# Mutating a nanobody against archaeal ribosomal protein S9

A tyrosine at the end of a helix, offering an aromatic ring among charged neighbours, was the landmark of this site. The target was archaeal 30S ribosomal protein S9, a component of the small ribosomal subunit, and the binder was a 118-residue nanobody. All the structures and binding effects here were computed, and none was measured.

Target sequence: MILTKGKRKEAVARAKLVKGNGIIKISGVSVELIKPVEIRELILEPVNFSNITKEIASSSNIYVNVKGGGASGQAQAARNAIAKAIAAAANSDIVRKAYMRYDRTLLIDDVRQVEPKKFLGPKARARFQTSYR

Starting nanobody: EVQLVESGGGLVQAGGSLRLSCAASGSTFSSNILRWYRQAPGKQRELVASISYDGVTLYVDSVKGRFTISRDNAENTLYLQMNSLKPEDTAVYYCWDDDNPSFDDKYWGQGTQVTVSS

Predicted starting complex, target first:
Amino acid sequence: MILTKGKRKEAVARAKLVKGNGIIKISGVSVELIKPVEIRELILEPVNFSNITKEIASSSNIYVNVKGGGASGQAQAARNAIAKAIAAAANSDIVRKAYMRYDRTLLIDDVRQVEPKKFLGPKARARFQTSYR
Amino acid sequence: EVQLVESGGGLVQAGGSLRLSCAASGSTFSSNILRWYRQAPGKQRELVASISYDGVTLYVDSVKGRFTISRDNAENTLYLQMNSLKPEDTAVYYCWDDDNPSFDDKYWGQGTQVTVSS
Repeated sequence: MILTKGKRKEAVARAKLVKGNGIIKISGVSVELIKPVEIRELILEPVNFSNITKEIASSSNIYVNVKGGGASGQAQAARNAIAKAIAAAANSDIVRKAYMRYDRTLLIDDVRQVEPKKFLGPKARARFQTSYR
Repeated sequence: EVQLVESGGGLVQAGGSLRLSCAASGSTFSSNILRWYRQAPGKQRELVASISYDGVTLYVDSVKGRFTISRDNAENTLYLQMNSLKPEDTAVYYCWDDDNPSFDDKYWGQGTQVTVSS
């Protein structure tokens, strides 16, 4: 049993991953029933990321509770919690490294506050990408 | 105000190719993740592909090996190269900046129509 927590602004998601047959529920609702489709696809991005992540998810049941924030924030928090759970279920660093190369917010809470654009400007994300990594 | 402007669509025969472009009017793309979505007649918008600022890509299974997403950060432009087109690819194609605060209609551009005839 793997327990993870994801955050996006005021939204908090708590995920439980157990052995299973591919069930994914968000606050009691099958992920396949979530509207709009863009929200569902965003939540499922860590699941559908690679053949390895698909295999882990298909042999697991993932239950997520979300609280706080708006629909987009809750989707991002759930995405973060699910990604952490799948990465922890993997037996190697392959999934974690792949997630980090694609989008670090899959595994790392975005702790920067409301003002990064005003303080750092529109190019802050670009400079971050070109640093010592 | 920033507005996404998609272009490059058209009518092609099955097996043909098209290259879509997207630019942000009045500003630069601000997100690490840019995406292409598409909406077929009578269906909801669905994800096609995404790309990080560093060029790491992700594709839905139905387009893998046929579509290539790319970005030019210096020109602030997103591209979708579509090869081996099928009638099922017929849709309006939209680009997306992941930094948009929600999927509300006001954040979407007009899109570009792609029609693939058999």

Numbering runs sequentially along each chain and follows no antibody scheme. In the starting model, the binder's Ile33, Ser52, Val56 and Leu58 gathered around that tyrosine, Tyr102, while its Ser50 supplied a hydrogen bond. The binder's Arg35, Arg45 and Asp61 formed salt bridges with target Glu45, Glu38 and Lys54, respectively. This design was the first running best.

## 1. N32D

Predicted affinity for the N32D mutant went down. Asn32, in CDR1, had grazed target Tyr102 and Asp103, whereas the aspartate found no lasting partner. A carboxylate may have been unwelcome so near the target's Asp103. The starting design was kept.

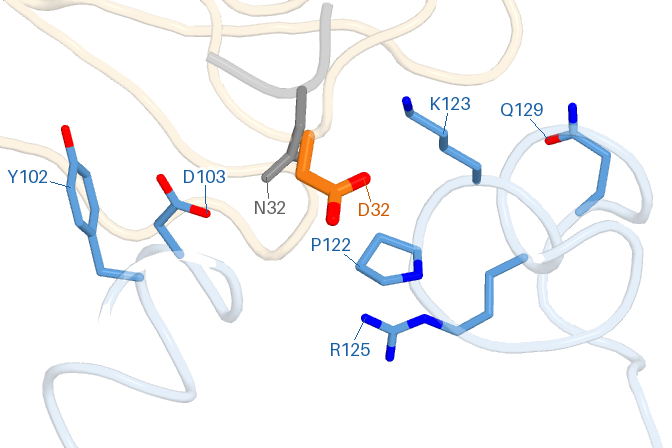
N32D near target Tyr102 and Asp103, with the old side chain in gray, the new one in orange and target residues in blue. Here and below, any dashes link polar atoms that lie close in one sampled model; the text counts only contacts that most of the models share.

## 2. T28S and D54E

The change was T28S with D54E, and the modelled hold on the target was tighter. Position 28 in CDR1 made no steady contact with either side chain. In CDR2, the longer Glu54 just reached target Arg101, while binder Ser50 lost its hydrogen bond to target Tyr102. Extra reach toward a positive charge may have helped, but neither mutation was tested alone. Both were carried forward.

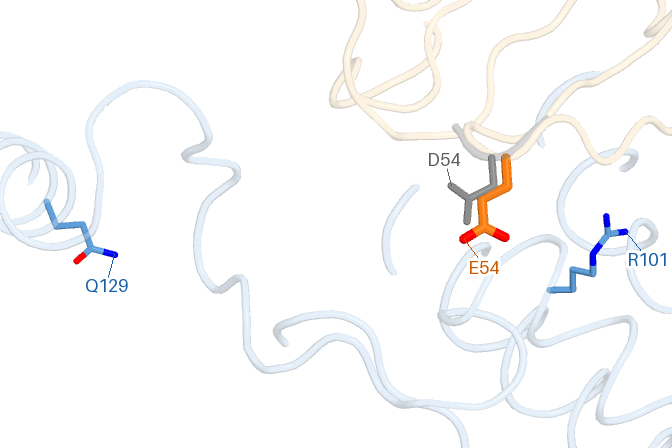
D54E with target Arg101 and Gln129.

## 3. P101D

With P101D, the complex was predicted to form less readily. Pro101, in CDR3, had only brushed target Ser72. The aspartate made a backbone hydrogen bond to that serine and a salt bridge with target Lys9, and the binder shifted. Those contacts looked favorable and did not explain the loss, and the running best kept its proline.

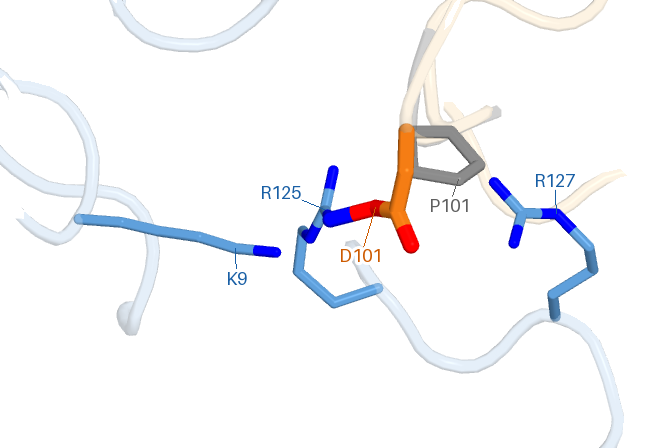
P101D with target Lys9, Arg125 and Arg127, the old binder overlaid on the new pose.

## 4. S102N

Basically, S102N left predicted binding about where it was. Serine and asparagine, both small and polar, made the same glancing contact from CDR3 with target Ser72. The mutation was not adopted.

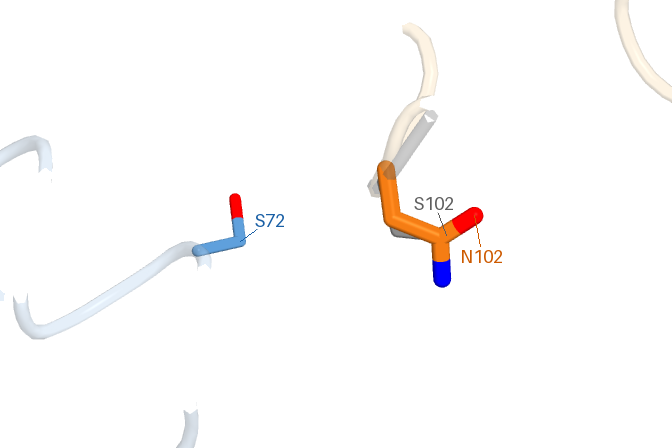
S102N beside target Ser72.

## 5. N32E, E54P, N100T and S102D

For the mutant carrying N32E, E54P, N100T and S102D, predicted affinity fell sharply. In a shifted pose, binder Glu32 formed a salt bridge with target Arg8 but also approached the like charge of target Asp110. Binder Pro54 still grazed target Arg101, and neither new CDR3 residue held a contact. Binder Ser52 gained a hydrogen bond to the backbone of target Tyr102. No single mutation could be blamed, and the set was dropped.

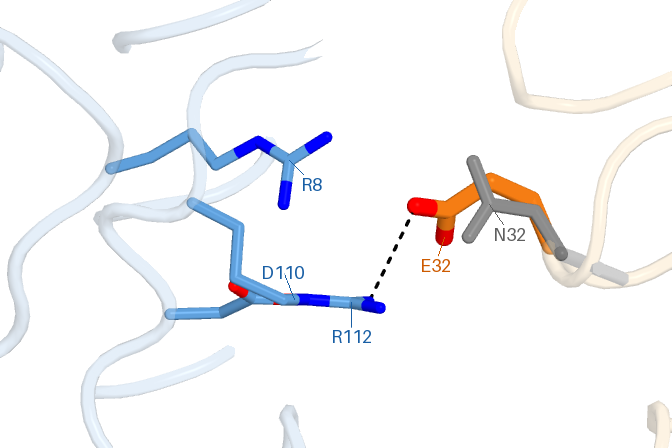
N32E with target Arg8, Asp110 and Arg112, the old binder overlaid on the new pose.

## 6. R35Y

The mutation was R35Y, and the computed hold became far looser. Arg35, in CDR1, had formed a salt bridge with target Glu45, despite lying close to target Arg79. The mutant could not be placed reliably, so its contacts were unknown. A neutral tyrosine cannot supply that ion pair, which was the likely trouble. Arginine stayed.

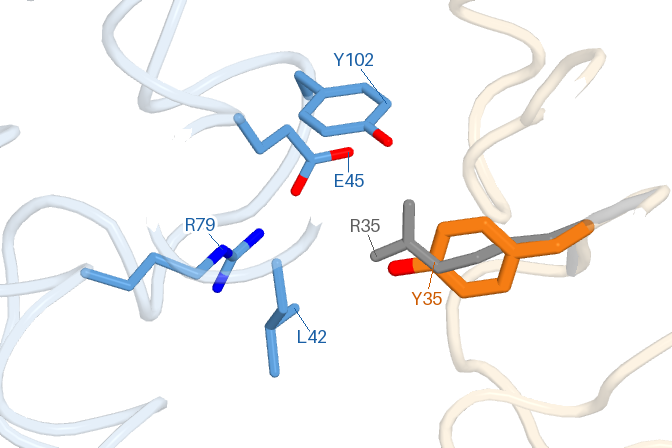
R35Y overlaid on the earlier pose, with target Leu42, Glu45, Arg79 and Tyr102.

## 7. S31A and F103W

With S31A and F103W, the complex was expected to form much less readily. Position 31 in CDR1 had no steady contact before or after. In CDR3, Phe103 had rested against target Glu38 and Ile39, and the tryptophan reached target Leu42 as well. The binder moved, however, bringing its Asp98 near target Asp103. The bulkier ring may have forced a poorer fit, although its effect could not be separated from that of S31A. Neither was kept.

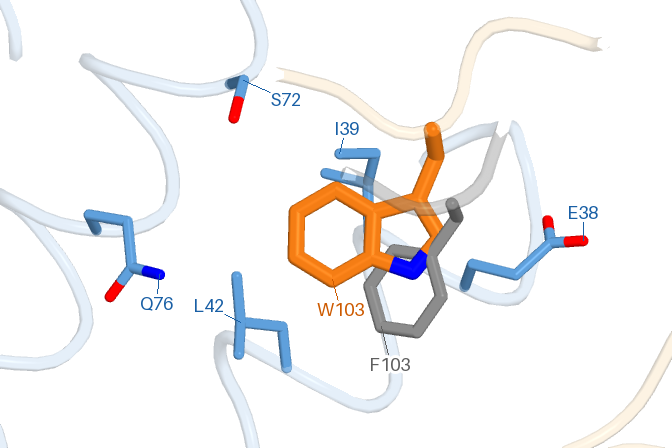
F103W with target Glu38, Ile39 and Leu42.

## 8. R35E

In short, R35E pushed predicted binding steeply downward. No dependable pose emerged, but the mutation put an acid where the binder's arginine had paired with target Glu45. Nearby target Arg79 apparently offered no adequate substitute. Together with the tyrosine result, this suggested that the position needed its positive charge, and the running best was unchanged.

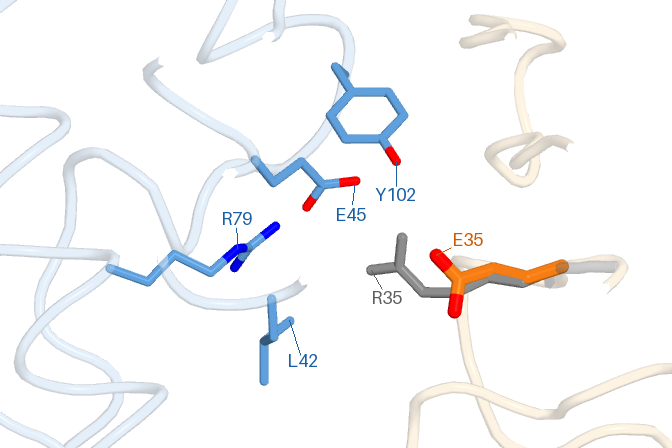
R35E overlaid on the earlier pose, with target Leu42, Glu45, Arg79 and Tyr102.

## 9. F103N

Predicted affinity for the F103N mutant went up. Where the CDR3 phenylalanine had leaned on target Glu38 and Ile39, the asparagine lay against target Pro36 and made a backbone hydrogen bond to Glu38.

The framework resettled too. Binder Tyr37 moved from target Glu38 to Val37, and binder Arg45 traded its salt bridge with Glu38 for contact with the same valine, which binder Gln44 left. Binder Leu47 came to rest against target Glu41. A smaller, polar side chain may have let the nanobody sit better along this acidic helix. The mutant became the running best.

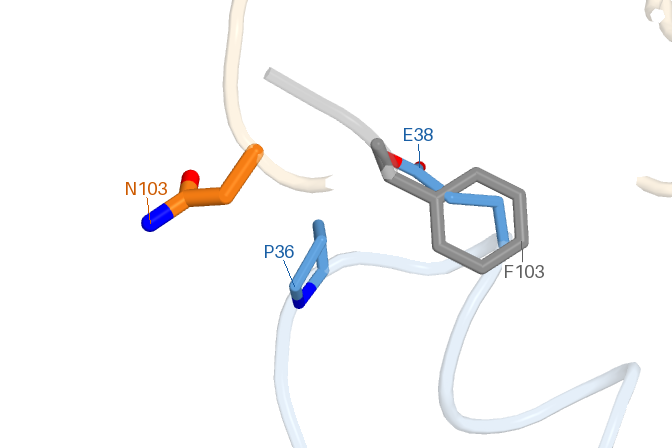
F103N with target Pro36 and Glu38, the old binder overlaid on the new pose.

## 10. I33P

The change was I33P, and the modelled grip was much looser. Proline touched target Tyr102 and Asp103 from CDR1, as isoleucine had, but the pose moved. Binder Tyr37 and Arg45 left target Val37, the tyrosine returning to target Glu38, and binder Asp61 lost its salt bridge with target Lys54. Proline's constrained backbone may have fitted poorly with the loops as they then stood. The mutant was set aside.

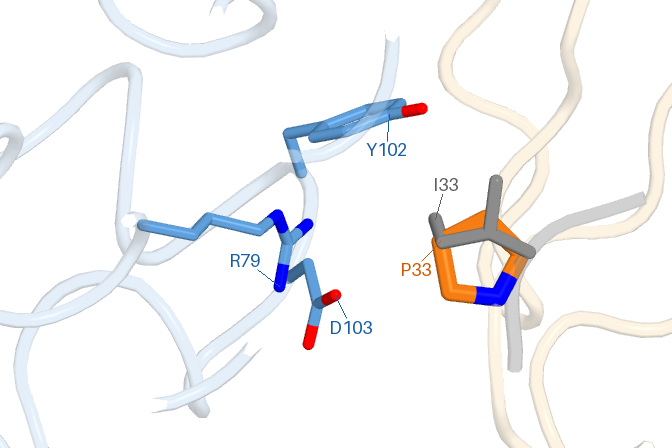
I33P with target Arg79, Tyr102 and Asp103.

## 11. N32G, I33P, P101D and S102N

When the binder took N32G, I33P, P101D and S102N together, the complex was predicted to form more readily. In the running best, binder Asn32 had hydrogen-bonded to target Asp103 and the Tyr102 backbone and touched target Phe119. Binder Ser102 had lain against target Glu38 and Ile39 and hydrogen-bonded to target Ser72. Their replacements gave all this up. Binder Pro33 kept the contacts with target Tyr102 and Asp103, and binder position 101 remained without a steady partner.

The gains came elsewhere as the pose shifted. Binder Ser52 hydrogen-bonded to the backbone of target Tyr102, binder Asp98 met target Leu42, and binder Asp99 formed a salt bridge with target Arg8. Meanwhile the binder's Asp61 lost its salt bridge, and its Asn103 let go of target Pro36 and Glu38.

Singly, in earlier backgrounds, I33P and P101D had been unfavorable and S102N neutral. Perhaps a flexible glycine accommodated the adjacent proline, but no mutant isolated that effect. All four mutations were carried forward.

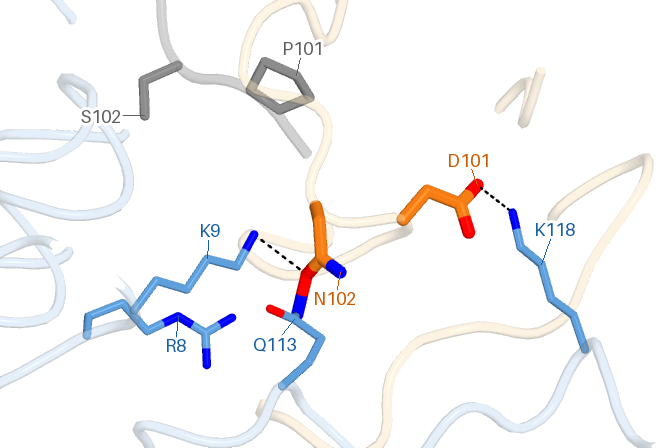
S102N and P101D with target Arg8, Lys9, Gln113 and Lys118, the old binder overlaid on the new pose.

## 12. S27N, I51M, Y53V and D98E

Taken together, S27N, I51M, Y53V and D98E drove computed binding far downward. Ser27 in CDR1 had skimmed target Lys118, Ile51 and Tyr53 in CDR2 had no steady contacts, and Asp98 in CDR3 had sat against target Leu42. Lengthening that aspartate might have crowded the interface, but without a trustworthy pose the cause remained open. None was retained.

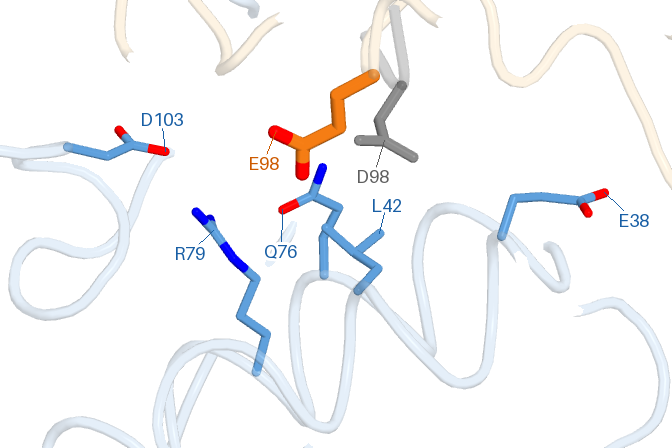
D98E overlaid on the earlier pose, with target Glu38, Leu42, Gln76 and Arg79.

## 13. S30Y, S50R, L58P and N102L

Predicted affinity for the S30Y, S50R, L58P and N102L mutant dropped a long way, and its placement was uncertain. Binder Ser30 and Asn102 had held no lasting contacts. In CDR2, Ser50 had lightly touched target Glu45 and Tyr102, and Leu58 had nestled against both and target Phe49. Proline could have disturbed that packing and the strand beneath it, or arginine could have been too large for the serine's space. The running best stood.

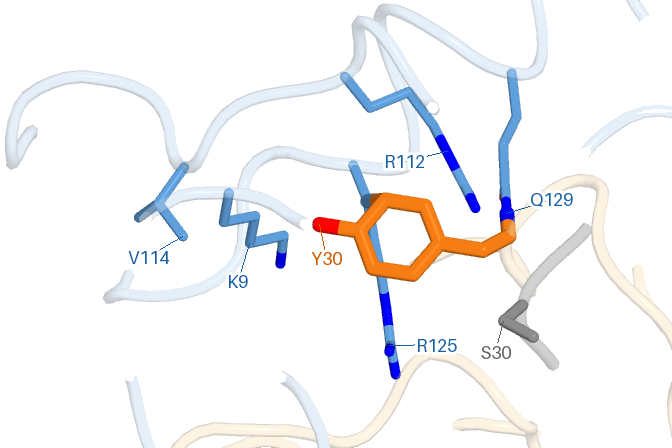
S30Y with target Lys9, Arg112, Val114 and Arg125.

## 14. F29Y, P33F, S50N and Y53R

The mutations were F29Y, P33F, S50N and Y53R, and the expected hold was far weaker. No convincing complex emerged. Binder Phe29 and Tyr53 had not engaged the target steadily, whereas binder Pro33 and Ser50 had both bordered target Tyr102. Enlarging them together may have left that ring too little room, though the other mutations could also have contributed. The set was discarded.

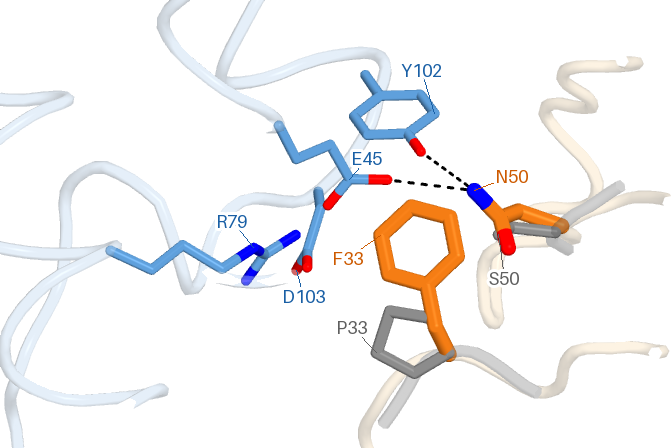
P33F and S50N with target Glu45, Arg79, Tyr102 and Asp103.

## 15. S27T, R35Y, S52T and D104N

Given S27T, R35Y, S52T and D104N, the complex was predicted to form far less readily, and no pose could be trusted. Binder Ser27 had brushed target Lys118, and binder Asp104 the target stretch from Gly70 to Gly73. More was at stake at binder Ser52, bonded to the backbone of target Tyr102, and binder Arg35, paired with target Glu45. R35Y was the obvious suspect, having been so damaging alone, but that did not clear the others. None went forward.

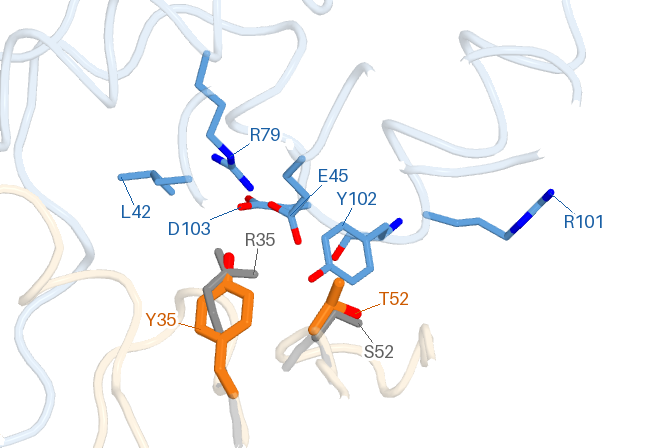
R35Y and S52T overlaid on the earlier pose, with target Glu45, Arg79, Arg101 and Tyr102.

## 16. Y53R and L58Q

Essentially, Y53R with L58Q sent modelled binding sharply downward. Position 53 in CDR2 stayed out of steady contact. Binder Gln58 still lay against target Phe49 and Tyr102 and added a hydrogen bond to the Phe49 backbone, but it lacked the leucine's contact with target Glu45. The pose shifted, and binder Asp98 came away from target Leu42. Burying an amide against aromatic rings may have cost more than the bond repaid, although the new arginine could have mattered too. Both were rejected.

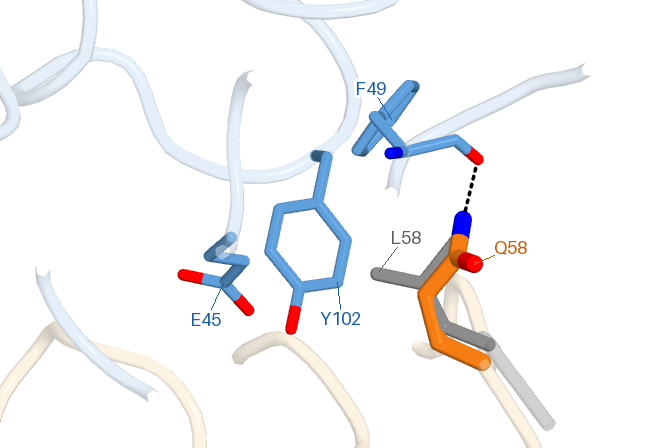
L58Q with target Glu45, Phe49 and Tyr102.

## 17. Y53I, E54D, D99G and N102S

For the mutant with Y53I, E54D, D99G and N102S, predicted affinity fell heavily. In the running best, binder Glu54 had formed a salt bridge with target Arg133, whereas the shorter aspartate merely grazed target Arg101. Glycine in CDR3 erased Asp99's salt bridge with target Arg8 and its hydrogen bond to target Gln76. Binder Ile53 found no partner, binder Ser102 gained a backbone hydrogen bond to target Ser72, and binder Trp96 left target Glu38 as the pose moved. The lost ion pairs were a plausible cause, though not an isolated one. The set was not kept.

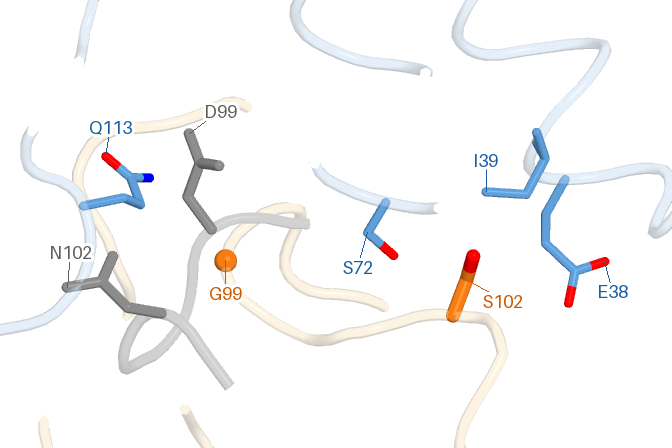
N102S and D99G with target Glu38, Ile39, Ser72 and Gln113, the old binder overlaid on the new pose.

## The final design and what the predictions favored

The overall best was mutant 11, which carried T28S, N32G, I33P, D54E, P101D, S102N and F103N. It was predicted to bind far better than the starting nanobody, and its interface was modelled with confidence.

Final sequence: EVQLVESGGGLVQAGGSLRLSCAASGSSFSSGPLRWYRQAPGKQRELVASISYEGVTLYVDSVKGRFTISRDNAENTLYLQMNSLKPEDTAVYYCWDDDNDNNDDKYWGQGTQVTVSS

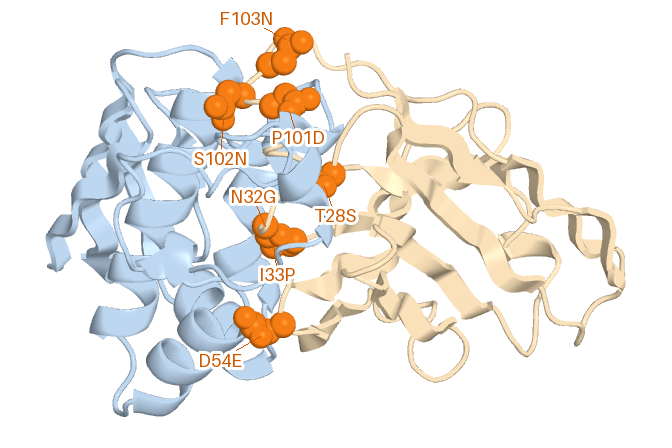
The whole final complex, with the target in pale blue, the binder in pale orange and side chains that differ from the start as orange spheres.

The predictions favored a compact, largely nonpolar cradle for target Tyr102. The binder's Pro33, Val56 and Leu58 provided it, with the leucine extending to target Phe49 and a small hydroxyl side chain, binder Ser52, bonding to the tyrosine's backbone. Around it they favored complementary charges. The best supported was binder Arg35 against target Glu45, while the case for binder Glu54 against target Arg133 and binder Asp99 against target Arg8 rested on combined mutations. The binder's Tyr37, Arg45, Leu47, Trp96, Asp98 and Trp108 covered the target helix from Val37 to Leu42, and a small, polar asparagine was preferred to phenylalanine at binder position 103.

The predictions argued most directly against replacing binder Arg35 or putting an acid at binder position 32. Less directly, they disfavored tryptophan at binder position 103, glutamine or proline at 58, and added bulk at 33 and 50. Binder Pro33 and Asp101 were favored only in the company of Gly32 and Asn102, so those loop residues were best regarded as a set.